# A helical minibinder against a Barnesiella protein, side chain by side chain

We start from a minibinder of 65 residues that lays two helices against its target, an Immunity protein 30 domain-containing protein from Barnesiella.

Starting design: NEKIKFYRLVIKVSKLLIKLLKKRVKRLKKEGDNKREIRRSKRLIKFFKNLIELLKALIEEEKAQ

Target: MNNELKKILSSDTDGLLTYEYIANHMGTCDDDMPALADNIIRVDLTGQITVSAALYLHATGPDKYKDIIDKLIAASLQKDREHKYIVDLLPGIWGEDYKSHVEELNRASDNFRRIYKRIYSNDII

Predicted complex (target, then binder):
């Protein structure tokens, strides 16, 4: 682990520096990506950066980073109790027209089902 | 060129994230009392705009070689 990465992991207070490191080193930081994602989860208290990282990794390498994306999504559900940020996961991962495909997406993706239920559970009375 | 293809992918992803962040800012403004969260989203938008300009310059540099 190089000195730049060690400094970022030790000084980042909310995940923003770690996220910016990922974006600046995309394609060259894959060996460190588990540690980078874990640091975001450790320091990001609200889920804002955790959600942004999940979206970024999904957009750049959805199969390559699948396990890391799953971990970031799960962490964001625990952190973002008021749903300020996890609402962005639905259109960001499954498209802006995801509401037209809810039944199919609920069957196909555990992540979609958990996020959708969290956001829209109050629609069931 | 693999470098240019990758730079173009990151530009495309950055533009998509800017679009989502702008929607987030509009939503947070409508809710009220989200000043810190709005500031963070705007910082991320600026970060991705700067990254796009850097990547465009890198693409032009790579084409010149």
């Amino acid at each position: 682990m190089n000195n730049e990465l060690k400094k970022i992991l030790s000084s980042d207070t909310d995940g923003l520096l770690t996220y910016e490191y990922i974006a600046n080193h995309m394609g060259t930081c894959d060996d460190d990506m588990p540690a980078l994602a874990d640091n975001i989860i450790r320091v990001d208290l609200t889920g804002q950066i955790t959600v942004s990282a999940a979206l970024y990794l999904h957009a750049t390498g959805p199969d390559k980073y699948k396990d890391i994306i799953d971990k970031l999504i799960a962490a964001s559900l625990q952190k973002d109790r008021e749903h300020k940020y996890i609402v962005d996961l639905l259109p960001g991962i499954w498209g802006e027209d995801y509401k037209s495909h809810v039944e199919e997406l609920n069957r196909a993706s555990d992540n979609f089902r958990r996020i959708y239920k969290r956001i829209y559970s109050n629609d069931i009375i | 060129n693999e470098k240019i293809k990758f730079y173009r992918l990151v530009i495309k992803v950055s533009k998509l994230l800017i679009k989502l962040l702008k929607k987030r800012v509009k939503r947070l403004k409508k809710e009220g009392d989200n000043k810190r969260e709005i500031r963070r989203s705007k910082r991320l938008i600026k970060f991705f705009k700067n990254l796009i300009e850097l990547l465009k310059a890198l693409i032009e540099e790579e084409k010149a070689q």

On the binder's first helix, Phe6, Val13 and Leu17 cover a surface formed by the target's Met26, Leu55, Tyr56, Ala59 and Thr60. Further along, the binder's Lys19 and Lys23 pair with target Glu96, and its Arg24 and Arg27 with target Asp88. The second helix runs back past the target's Gln48 and Asp14, then follows the target helix carrying Leu16 through Asn24.

All the structures and effects here come from computer prediction and scoring of the interface, and none has been checked by experiment. Each mutant is made from, and compared with, the best design so far, which we call the parent. Mutations are always in the binder.

## The middle of each helix

We begin with Leu17 to Thr, and computed binding goes up sharply. The leucine, midway along the first helix, rests against target Leu55 and Tyr56, whereas the smaller, more polar threonine only grazes target Tyr19 and Tyr56. Elsewhere, the binder's Glu37 and Arg40 add contacts with target Gln48 and its Phe48 reaches target Ala23, while its Lys19 lets go of target Glu96. The second helix may be settling more closely, but the threonine's own contacts do not explain the gain. This mutant becomes the parent.

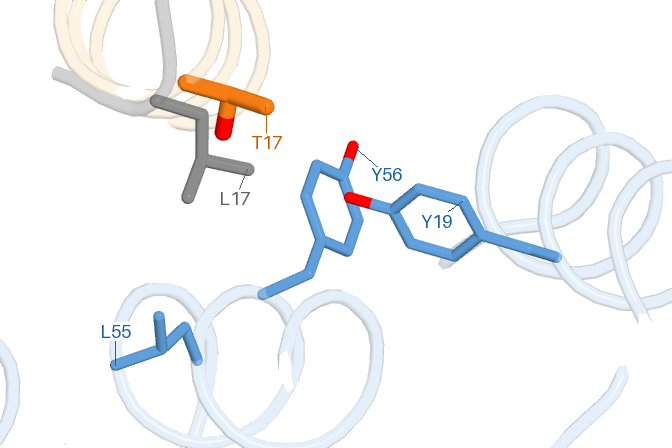
Leu17 to Thr beside target Tyr19, Leu55 and Tyr56, with the old side chain in gray, the new one in orange and target residues in blue. Only one of the repeated predictions is pictured each time, with dashes for its possible hydrogen bonds; a bond that most other predictions lack is treated as absent in the text.

With Arg43 to Ser, on the second helix, predicted binding is far weaker. The arginine lies against target Leu16 and forms a salt bridge with target Glu20. The mutant cannot be placed reliably on the target, plausibly because a short, neutral serine can do neither job. We keep Arg43.

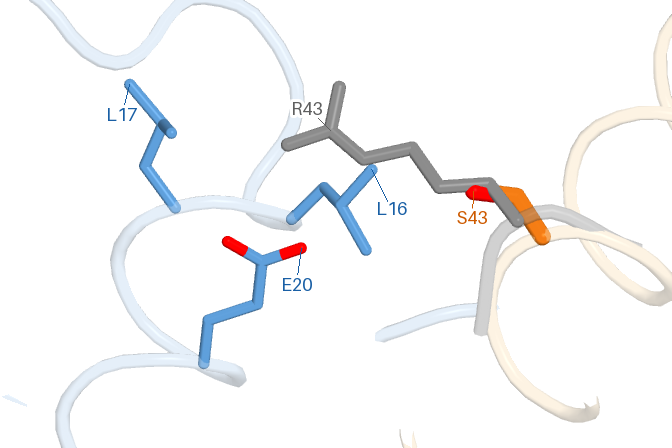
Arg43 to Ser, with target Leu16, Leu17 and Glu20.

Val10 to Leu is predicted to stabilize the complex. From the first helix, valine hardly reaches target Met26 and Tyr56, while leucine, one carbon longer, settles against Met26. The added reach probably lets two nonpolar side chains shield each other from water. Leu10 joins Thr17 in the parent.

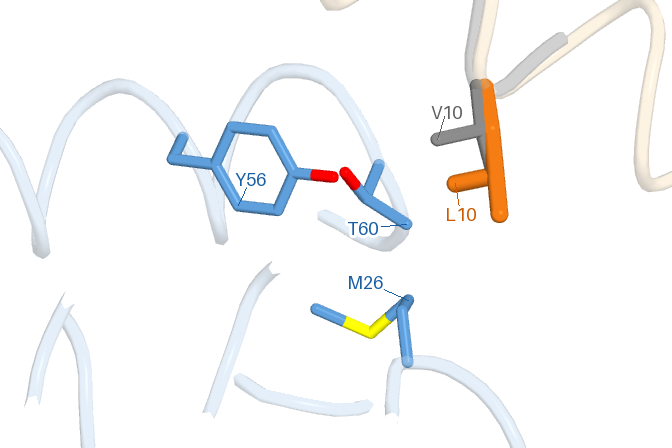
Val10 to Leu, with target Met26, Tyr56 and Thr60.

## Around the turn and into the second helix

Next we pair Arg27 to Asp with Glu37 to Asn, and the mutant is far inferior by the score. In the parent, Arg27 forms a salt bridge with target Asp88, touches target Val87 and hydrogen bonds to the backbone of target Lys84. Across the binder's turn, Glu37 leans on target Gln48 and bonds to it through its own backbone. The new aspartate merely brushes target Tyr85, and the asparagine target Asp14 and Leu16.

The whole binder shifts, and its Phe6 and Leu10 leave target Met26. A negative charge near target Asp88 is a reasonable suspect, but we cannot separate the two mutations. Neither is kept.

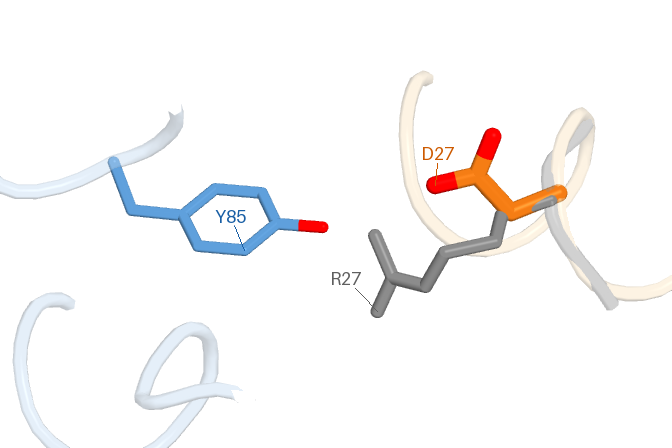
Arg27 to Asp near target Tyr85, with the old binder laid onto the new pose.

Glu37 to Met, alone, sends computed binding steeply down. No dependable bound arrangement emerges to compare with the glutamate's hold on target Gln48. Methionine has a similar length and the same backbone, so the glutamate's charge or polarity may matter, although its contacts do not show how. Glu37 stays.

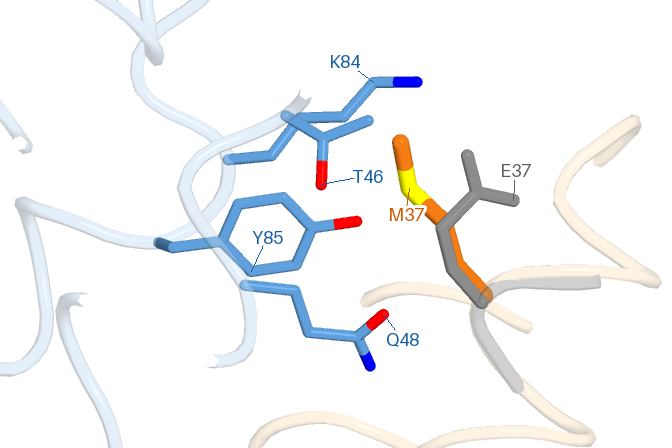
Glu37 to Met, laid onto the parent's pose, with target Thr46, Gln48, Lys84 and Tyr85.

The Leu44 to Lys mutant is predicted to bind much more weakly. Leucine sits against target Leu16 and Tyr19, and with lysine the binder's placement becomes uncertain. A likely reason is the cost of stripping water from a charged group to put it on a largely nonpolar patch. We retain the leucine.

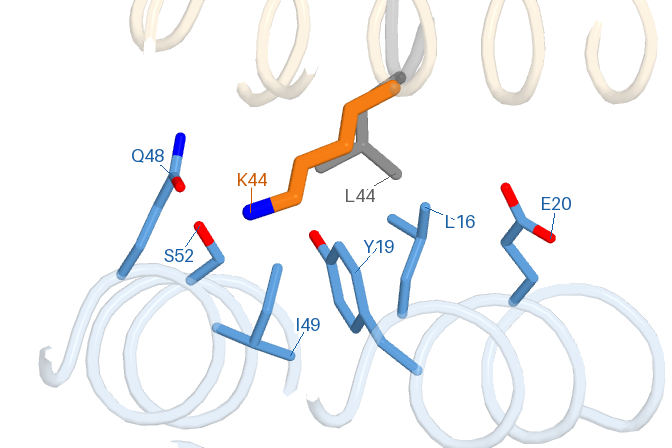
Leu44 to Lys, laid onto the parent's pose, with target Leu16, Tyr19, Glu20, Gln48, Ile49 and Ser52.

## Near the target's Met26 and Glu20

Leu10 to Met leaves predicted binding about the same. Methionine keeps the leucine's contact with target Met26 and also reaches target Tyr56 and Thr60. Either nonpolar side chain seems long enough, and touching more residues brings no clear benefit. The parent keeps Leu10.

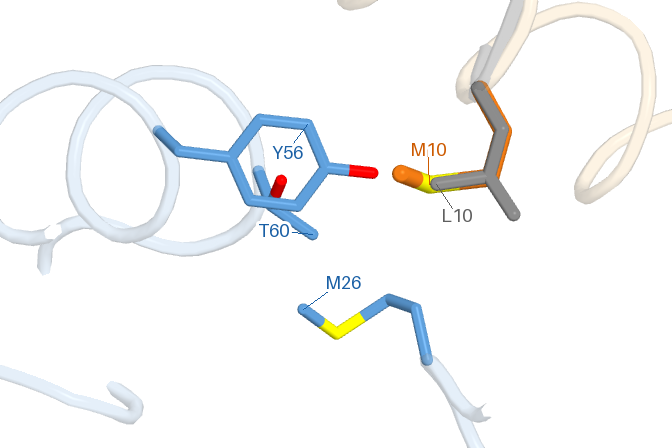
Leu10 to Met, with target Met26, Tyr56 and Thr60.

Leu10 to Gln together with Phe47 to Tyr is predicted to destabilize the complex greatly. Glutamine still meets target Met26 and adds a hydrogen bond to target Tyr56. On the second helix, Phe47 spans target Glu20, Ala23 and Asn24, but tyrosine holds only Glu20, bonding to its backbone. New hydrogen bonds need not pay, since polar groups give up bonds with water to make them. That may apply at either position here, and both mutations are dropped.

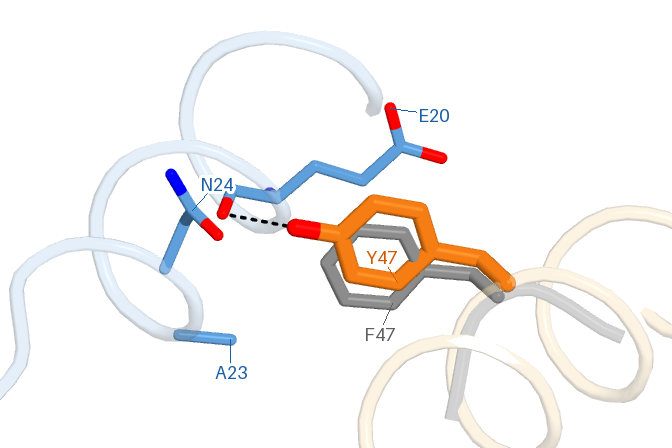
Phe47 to Tyr, with target Glu20, Ala23 and Asn24.

## The target's Lys84 loop and Gln48 helix

With Glu31 to Pro, computed binding is essentially unchanged. The glutamate only skims target Lys84, and proline has no lasting contact. Binder Lys23 loses its salt bridge with target Glu96, while binder Leu44 picks up target Glu20. Proline usually disrupts helices, but this position is near the end of the first one, which may excuse it. The parent stands.

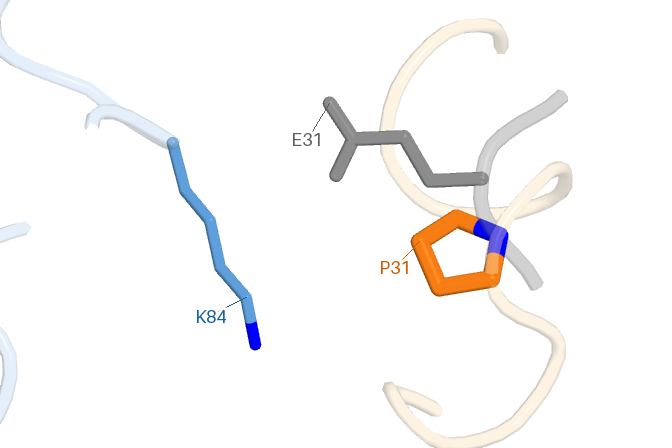
Glu31 to Pro, with target Lys84.

Combining Glu37 to Tyr with Leu44 to Tyr makes predicted binding much weaker. Position 37 trades its contacts with target Gln48 for one with target Thr46, and position 44 still lies on target Leu16 and Tyr19. Binder Lys23 again parts from target Glu96. Leaving Gln48 could be responsible, as could a bulkier ring in the leucine's place. We carry neither mutation forward.

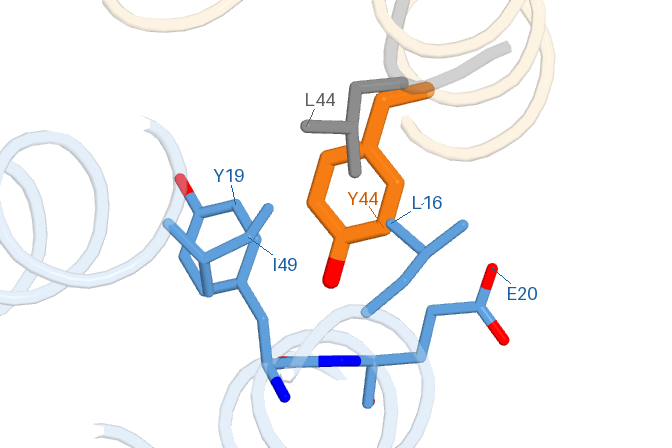
Leu44 to Tyr, with target Leu16, Tyr19, Glu20 and Ile49.

Now take Leu21 to His with Arg24 to Trp: this mutant is predicted to bind more tightly. Both positions are on the first helix. Leu21 has no consistent partner on the target, whereas histidine hydrogen bonds to target Ser52. Arg24 bonds to that serine, lies on target Tyr85 and forms a salt bridge with target Asp88. Tryptophan spreads across the target's Gln48, Val51, Ser52 and Tyr85, and still offers Asp88 a hydrogen bond.

Nearby, binder Lys23 switches its salt bridge from target Glu96 to Asp88. The pair seems to add a broad ring surface while keeping the target's polar groups partnered, though we cannot credit either mutation alone. Both enter the parent.

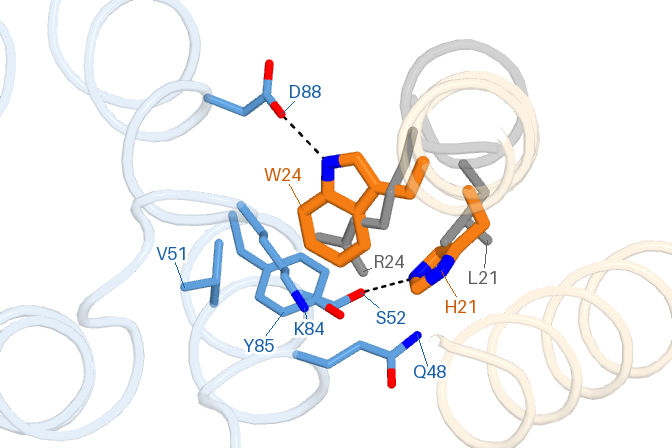
Arg24 to Trp and Leu21 to His, with target Gln48, Val51, Ser52, Lys84, Tyr85 and Asp88.

## The center of the interface

Thr17 to Phe plus Phe47 to Arg is about level with the parent by the score. Where threonine makes only glancing contact, phenylalanine presses on target Ser52, Leu55 and Tyr56. At position 47, arginine gives up target Ala23 and Asn24 but forms a salt bridge with target Glu20. The mutations may each be neutral, or they may cancel, so we cannot conclude that position 17 must be small. Neither is adopted.

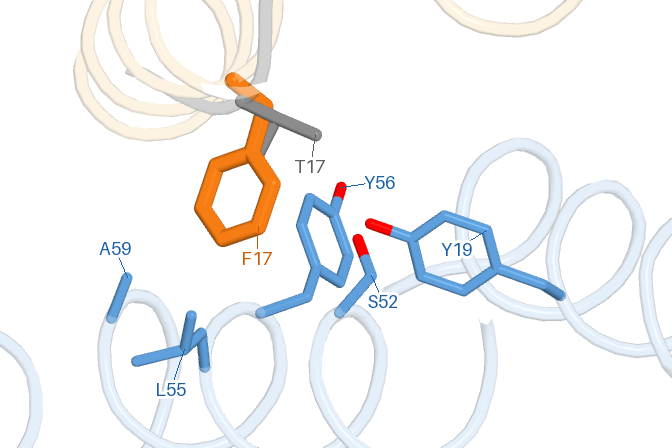
Thr17 to Phe, with target Tyr19, Ser52, Leu55, Tyr56 and Ala59.

Ser41 to Lys, on the second helix, brings computed binding down. Both side chains hydrogen bond to target Gln48, and lysine also lies along it. Some contacts appear elsewhere, but binder His21 loses its bond to target Ser52, and the binder's Leu20 and Leu28 come off target Leu55 and Tyr85, respectively. The longer chain may crowd the neighboring helix. We stay with serine.

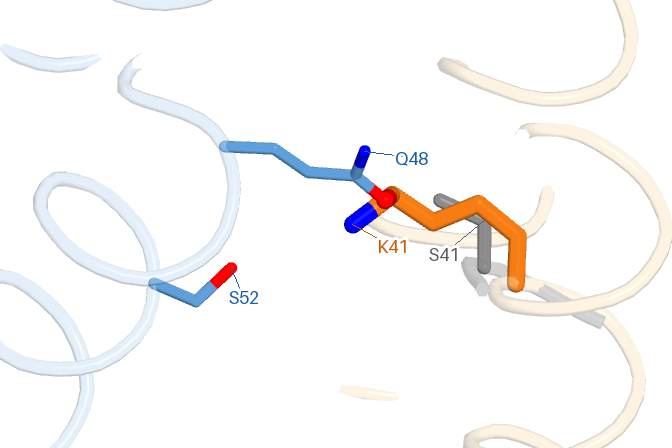
Ser41 to Lys, with target Gln48 and Ser52.

## Near the target's Asp14 and Met26 loops

Phe6 to Val makes little difference to predicted binding. The ring, early in the first helix, covers target Met26 and Gly27, while valine has no regular contact. Binder Val13 gains target Thr60, which may compensate, or the ring may simply contribute little. The parent keeps Phe6.

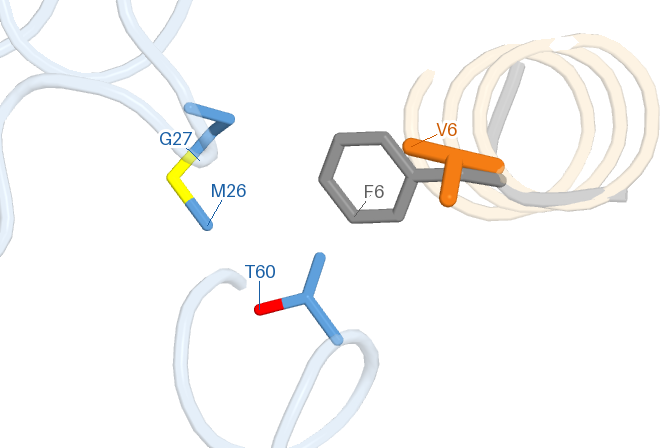
Phe6 to Val, with target Met26, Gly27 and Thr60.

After Arg40 to Leu, computed binding holds roughly steady. Leucine touches target Asp14, Leu16 and Gln48 just as arginine does, but cannot form its salt bridge with Asp14. Binder Arg36 takes up that pairing, which may explain the tolerance. Arg40 remains.

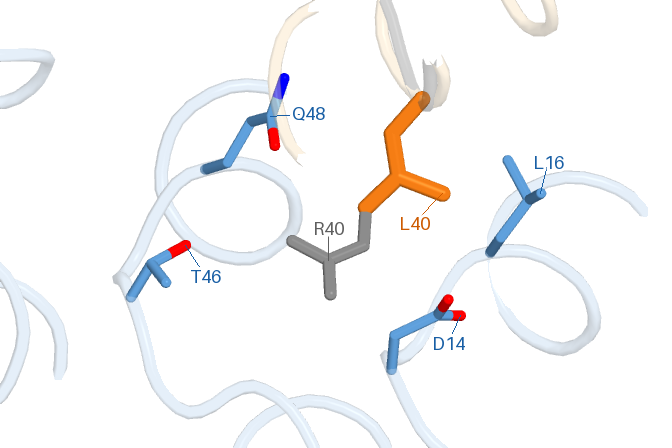
Arg40 to Leu, with target Asp14, Leu16, Thr46 and Gln48.

The Leu51 to Trp mutant is predicted to bind about as tightly as the parent. Leucine, on the second helix, touches target Ala23. Tryptophan keeps that contact, bonds to the same residue's backbone and extends to target Asn24. These additions bring no evident return, and the mutation is left behind.

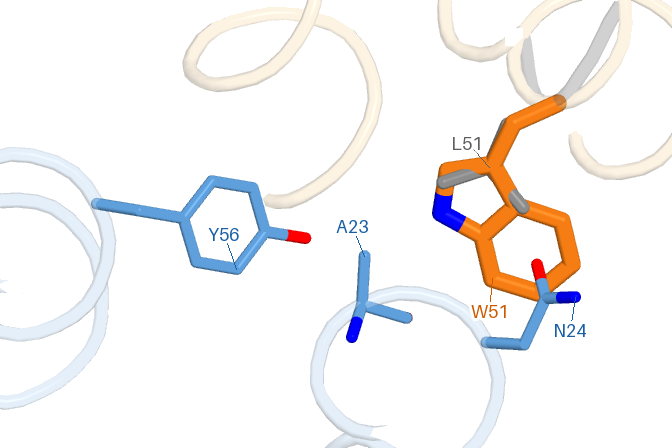
Leu51 to Trp, with target Ala23, Asn24 and Tyr56.

Leu51 to Ile is neither clearly superior nor inferior by the score. The contact moves from target Ala23 to Asn24, suggesting that this spot accepts several hydrophobic shapes. The parent is unchanged.

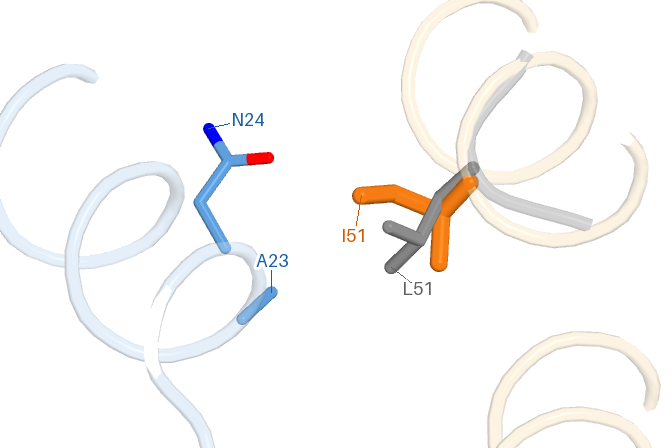
Leu51 to Ile, with target Ala23 and Asn24.

## The whole interface

The best design overall carries Val10 to Leu, Leu17 to Thr, Leu21 to His and Arg24 to Trp. Its interface is modelled with confidence, and its predicted binding is far stronger than that of the starting design.

Final design: NEKIKFYRLLIKVSKLTIKLHKKWVKRLKKEGDNKREIRRSKRLIKFFKNLIELLKALIEEEKAQ

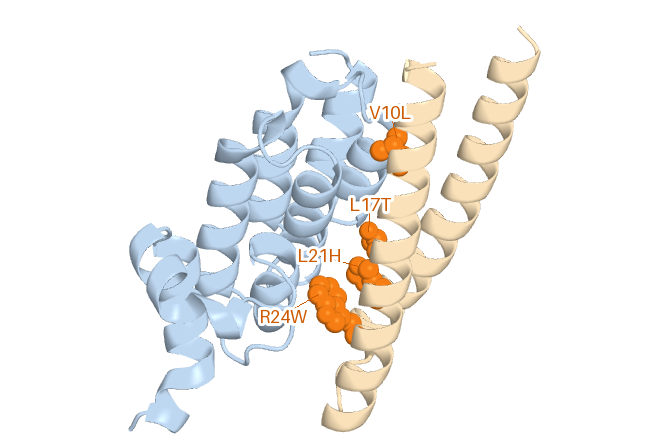
The final complex, with the target in pale blue, the binder in pale orange and the side chains that differ from the start as orange spheres.

So what does this target want? On the binder's first helix, the predictions favor a nonpolar side chain at position 10 long enough to reach target Met26, either leucine or methionine. They strongly prefer threonine to leucine at 17. They also favor His21 and Trp24 together, supplying ring surface and hydrogen bonds around target Ser52, Tyr85 and Asp88. Arg27 is worth keeping opposite that aspartate, though its evidence comes from a double mutant.

On the second helix, the predictions favor Glu37 and a small Ser41 beside target Gln48, Arg43 paired with target Glu20, and Leu44 on target Leu16 and Tyr19. Binder positions 6, 31, 40 and 51 tolerate the replacements tried, while position 47 is never changed alone.

The single mutations to avoid are methionine at 37, lysine at 41 or 44, and serine at 43. The pairs to avoid are Asp27 with Asn37, Gln10 with Tyr47, and Tyr37 with Tyr44. Extra contacts alone do not reliably raise computed binding: the predictions favor keeping the nonpolar patches covered and the target's Glu20 and Asp88 partnered.